Engineer: The target is a TerB family tellurite resistance protein from Flavobacterium.

Target sequence: MLNKGLRDEEKIRIDNVLKTLRSLVFVPYPLNNTEKENIENQLKEIGLDFETLSSQKNEDLITLLMKLHFDWEHLEQFGDILIEFSKDENHNFTHKALAVYEYIQQESKVFSFGINTKIASAKNRS

Starting minibinder sequence: SLSPEDRAKLQALARRAIELMEEDLRKGELSGEDRAEDRRLIALLRKMAAGDADDADNKRILRRASRITLRPGLDDEIHEALLAIAKILRDN

Analyst: Every structure and binding outcome here is a computational prediction, and none comes from an experiment.

Engineer: The first variant is D38S/A86T. Binder D38, in helix 2, has no steady target contact, while A86, in helix 4, rests against target F26. What happens?

Analyst: It underperforms the starting sequence in silico by a wide margin, with no reliable pose. Polar, branched threonine may suit neither the helix nor the aromatic neighbour, but its effect can't be separated from that of D38S.

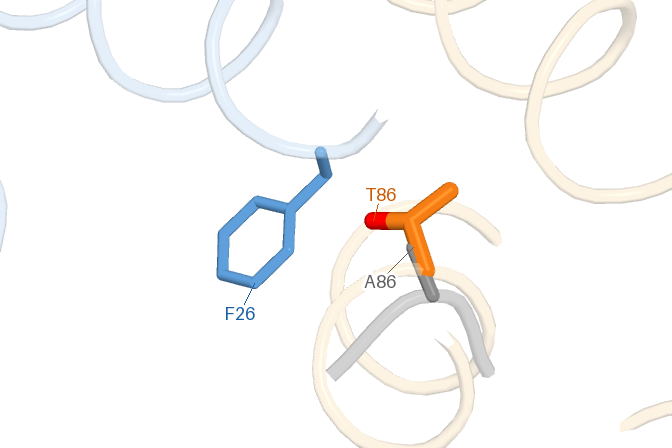
A86T is overlaid on the parent pose near target F26, with the old side chain gray, the new one orange and the target's residues blue. These views use one predicted model apiece and draw its polar contacts as dashes; the text goes by what most predictions agree on, which may be fewer bonds.

Engineer: What about D91Y? Binder D91 forms a salt bridge with target K87 and lies near the like-charged target E84.

Analyst: This variant underperforms heavily in silico and has no dependable placement. The salt bridge probably matters more than relief from repulsion, though tyrosine's bulk could also interfere.

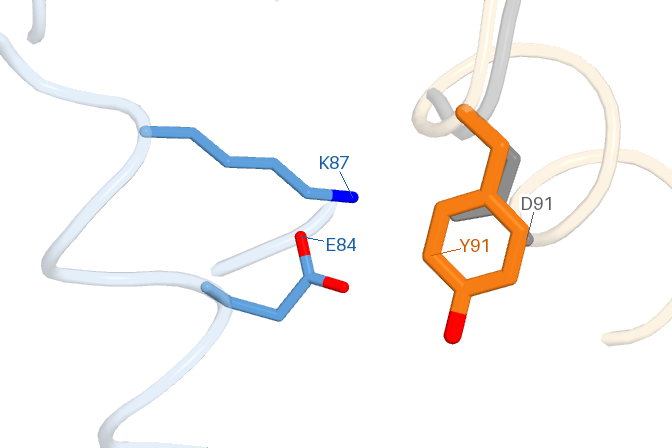
D91Y is overlaid on the parent pose beside target E84 and K87.

Engineer: And A86G, removing the binder methyl group that meets target F26?

Analyst: It is about level in silico, so the parent sequence stays. Glycine hardly reaches F26, but binder L83 now lies against the ring, perhaps compensating.

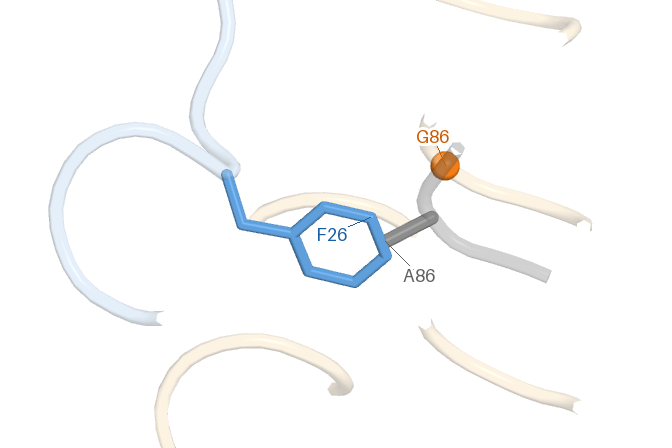
A86G is shown beside target F26.

Engineer: How does S66V/A86L fare? Binder S66, in helix 3, hydrogen-bonds to the backbone of target S23, and A86 touches target F26.

Analyst: It greatly outperforms in silico and becomes the parent sequence. V66 meets target F26 and V27, while L86 and binder L83 also contact F26. Binder H79 gains a hydrogen bond to target S23, as does the L74 backbone to target K19, while binder K59 leaves target P28. Surrounding F26 with nonpolar side chains likely helps, although neither substitution can be credited alone.

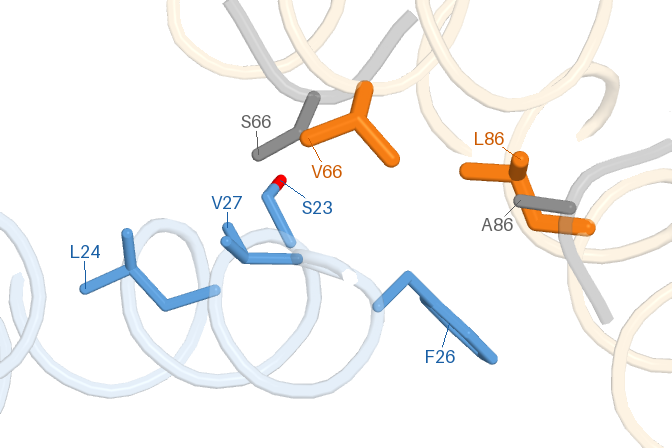
S66V/A86L is shown with target S23, L24, F26 and V27.

Engineer: On that background, consider H79W/D91L. Binder H79, in helix 4, touches target K19 and hydrogen-bonds to S23, and D91 pairs with target K87.

Analyst: The pair underperforms badly in silico. W79 lies against target K19 and R22 without the S23 bond, and L91 only grazes target K87. Binder E80 and L83 lose target R22, and L74 loses its K19 bond, though binder R63 gains a salt bridge to target E35. Tryptophan's size, the missing charge at 91, or both could be responsible.

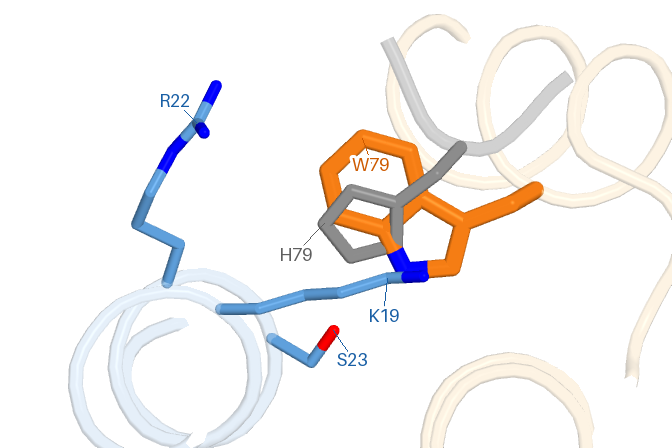
H79W is shown with target K19, R22 and S23.

Engineer: What does K87L do? The binder's K87 contacts target F26 and forms a salt bridge with E84, close to the target's own K87.

Analyst: In silico, it underperforms the parent sequence by a large margin. Leucine still touches F26 but can't pair with E84, suggesting that nonpolar contact alone is insufficient here.

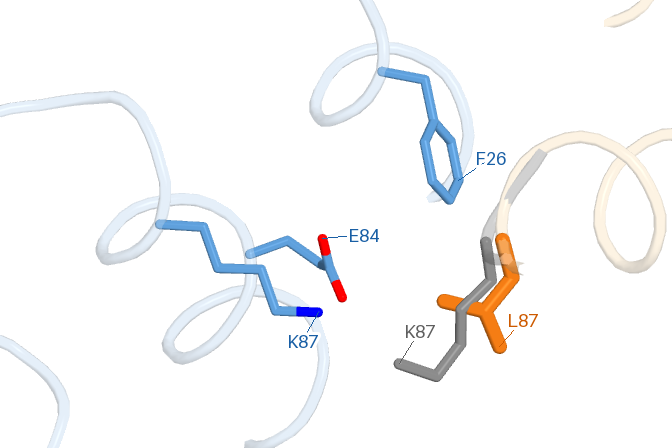
Binder K87L is shown with target F26, E84 and K87.

Engineer: How about H79Q, replacing the histidine that contacts target K19 and S23?

Analyst: That variant underperforms in silico. Glutamine keeps both interactions and adds a hydrogen bond to the K19 backbone, so the contacts don't explain the decline. A ring may simply fit better.

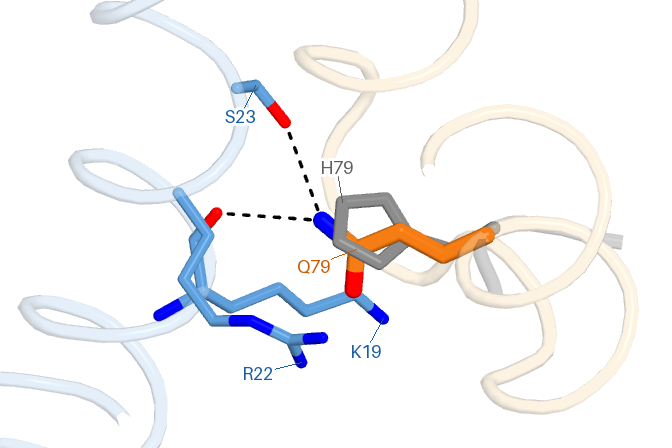
H79Q appears beside target K19, R22 and S23.

Engineer: Next is L70E/L74A. Binder L70, in helix 3, sits against target S23 and L24, and the loop residue L74 bonds through its backbone to target K19.

Analyst: It underperforms severely in silico, and no trustworthy pose emerges. Burying a charge where leucine sat is plausibly costly. Alanine retains the backbone groups but might alter the loop, so the cause remains uncertain.

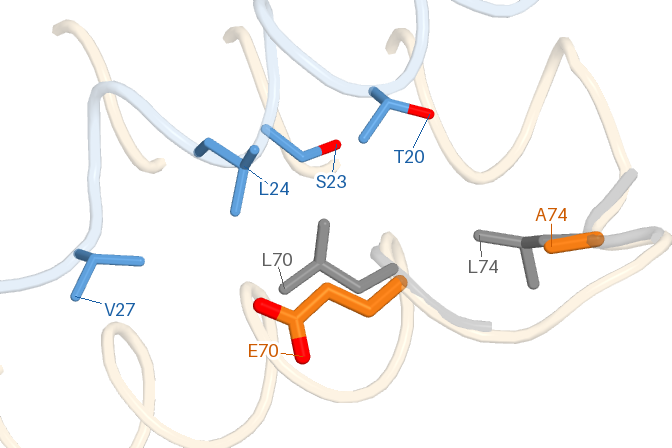
L70E/L74A is overlaid on the parent pose with target T20, S23, L24 and V27.

Engineer: And V66H/L83I? Binder V66 touches target F26 and V27, while L83, in helix 4, touches target R22 and F26.

Analyst: This one underperforms sharply in silico, leaving its placement uncertain. A polar ring at 66 or a differently branched chain at 83 could disturb the fit around F26.

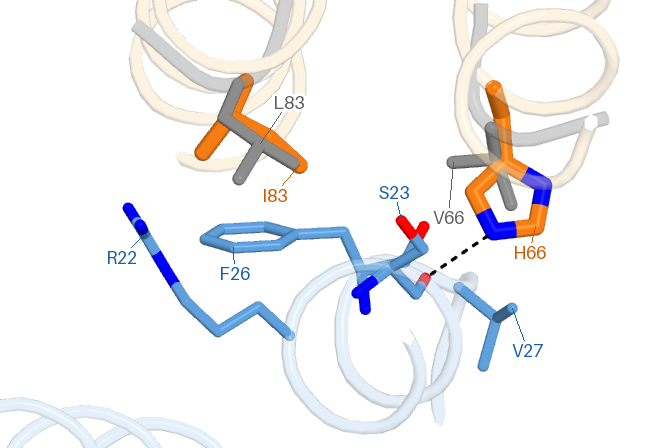
V66H/L83I is shown with target R22, S23, F26 and V27.

Engineer: What happens with R90I? Binder R90, in helix 4, hydrogen-bonds to the backbones of target V25 and E84, forms a salt bridge with E84 and leans on F26.

Analyst: It greatly underperforms in silico, with no credible pose. Isoleucine's side chain offers neither charge nor hydrogen bonds, so the substitution probably removes a polar anchor.

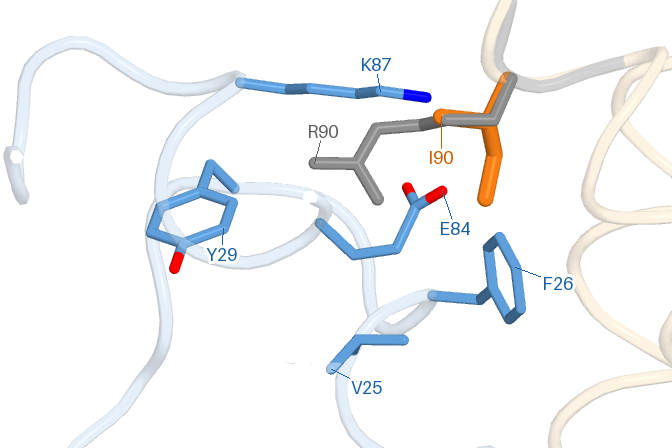
R90I is overlaid on the parent pose with target V25, F26, Y29, E84 and K87.

Engineer: Consider L70F/D76Y. Binder L70 contacts target S23 and L24, and D76, in helix 4, makes a salt bridge with target K19.

Analyst: In silico the variant underperforms by a wide margin, and its pose is unresolved. Phenylalanine may crowd the target helix, and tyrosine gives up the charge that pairs with K19. Either could account for it.

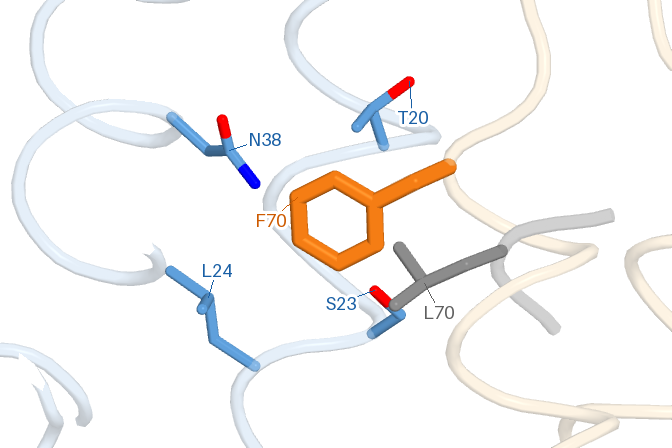
L70F is shown with target T20, S23, L24 and N38.

Engineer: What about H79F? The parent's histidine still touches target K19 and hydrogen-bonds to S23.

Analyst: It outperforms in silico, so H79F joins S66V/A86L in the parent sequence. F79 rests against target K19 and R22, giving up the S23 bond, and binder L74 loses its bond to K19. A nonpolar ring along the hydrocarbon stretches of lysine and arginine seems worth more than those bonds. Tryptophan reaches the same residues, but it is larger and comes paired with D91L.

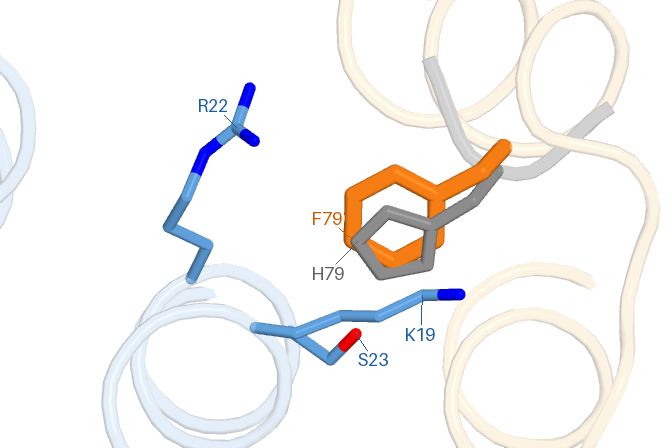
H79F is shown with target K19, R22 and S23.

Engineer: How does K87N compare? Binder K87 still meets target F26 and pairs with E84, near target K87.

Analyst: It underperforms the new parent sequence heavily in silico. Asparagine keeps the F26 contact but loses the salt bridge. Binder D91 also loses its pairing with target K87, and binder R90 its bond to the E84 backbone. Together with K87L, this suggests the lysine's charge helps secure this end of helix 4.

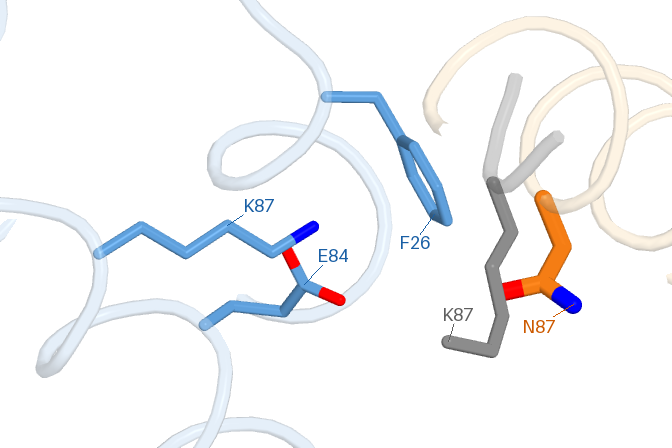
Binder K87N appears with target F26, E84 and K87.

Engineer: And L62K/V66W, both in helix 3? In this parent, L62 lies against target P28 and V66 against target F26.

Analyst: The variant underperforms in silico. K62 scarcely reaches P28. W66 bonds to the target S23 backbone and spreads over V27, P28, Y29 and E35 instead of F26, while binder R90 loses its bond to the target E84 backbone. The broader contact may not repay what is lost, though the substitutions aren't separated.

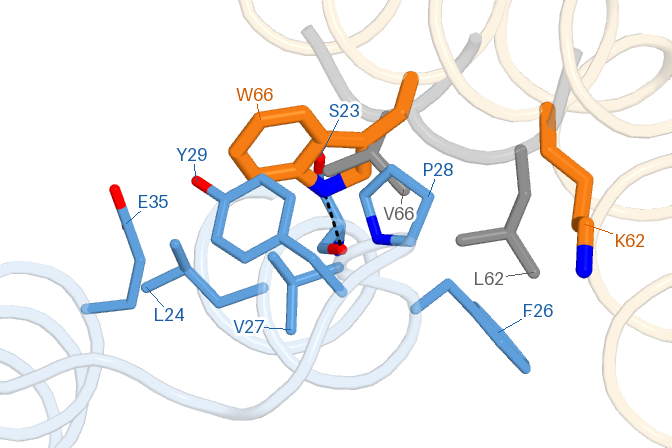
L62K/V66W is shown with target S23, F26, V27, P28, Y29 and E35.

Engineer: What does R63E/V66A do? Binder R63, in helix 3, only brushes target P28, and V66 contacts target F26.

Analyst: It underperforms badly in silico. E63 stays marginal at P28, and A66 touches target V27 instead of F26. Binder L74 regains its bond to target K19, but R90 loses its bond to the target E84 backbone. Alanine may be too short to cover F26, and the charge reversal could also contribute.

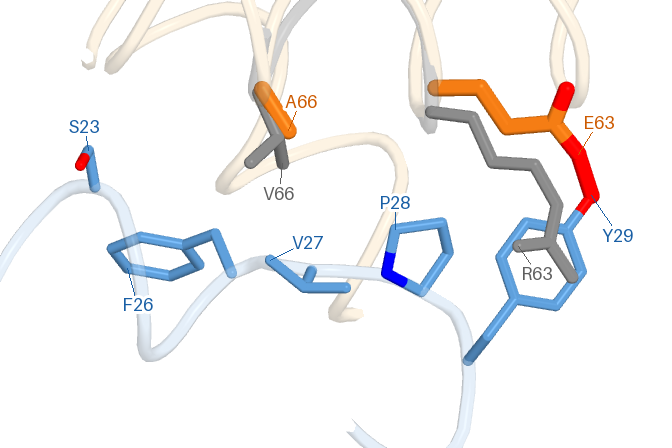
R63E/V66A is shown with target S23, F26, V27, P28 and Y29.

Engineer: How about L62V/L70G? Binder L62 meets target P28, and L70 now lies across target T20, S23 and L24.

Analyst: In silico, it underperforms severely. V62 touches target P28 and Y29, but G70 only skims T20. Binder V66 and L86 both lose target F26, although R90 gains a bond to the target V27 backbone. Glycine may loosen helix 3 and shift the interface, but L62V can't be excluded.

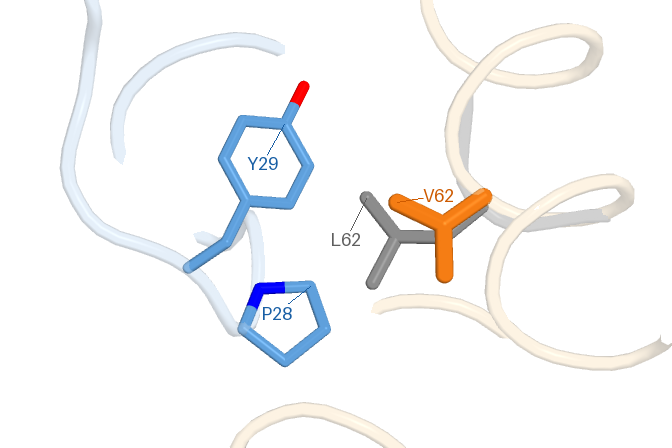
L62V is shown near target P28 and Y29, with the parent binder overlaid on the variant's pose.

Engineer: Which design is best overall?

Analyst: It is S66V/H79F/A86L, which far outperforms the start in silico and has a confidently predicted interface.

Final sequence: SLSPEDRAKLQALARRAIELMEEDLRKGELSGEDRAEDRRLIALLRKMAAGDADDADNKRILRRAVRITLRPGLDDEIFEALLAILKILRDN

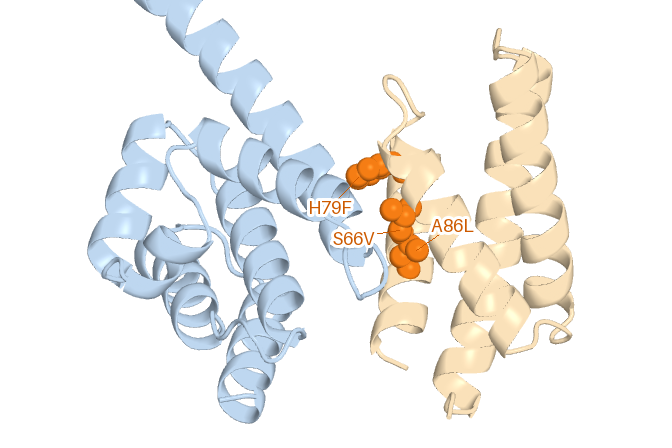
The whole final complex shows the target in pale blue and the binder in pale orange, with the S66V/H79F/A86L side chains as orange spheres.

Engineer: What does this target want from a binder?

Analyst: The predictions favor nonpolar side chains around target F26, supplied by binder V66, L83 and L86. They also favor a phenylalanine at 79 against target K19 and R22. The best design keeps L70 across target T20, S23 and L24, and L62 on target P28, though the evidence for those leucines comes from paired substitutions.

Around that core, the predictions favor complementary polar groups: binder K87 with target E84, binder D91 with target K87, and binder R90 bonding to target Y29 and the V25 and E84 backbones. The final model also pairs binder D76 with target K19, E80 with target R22, and T69 with target S23.

They argue against replacing the charged residues at binder positions 87, 90 and 91, or putting glutamine at 79. More tentatively, they disfavor alanine, histidine or tryptophan at 66, and glycine, glutamate or phenylalanine at 70. Extra contacts alone don't ensure better predicted binding, so keep target F26 covered and the neighbouring charges paired.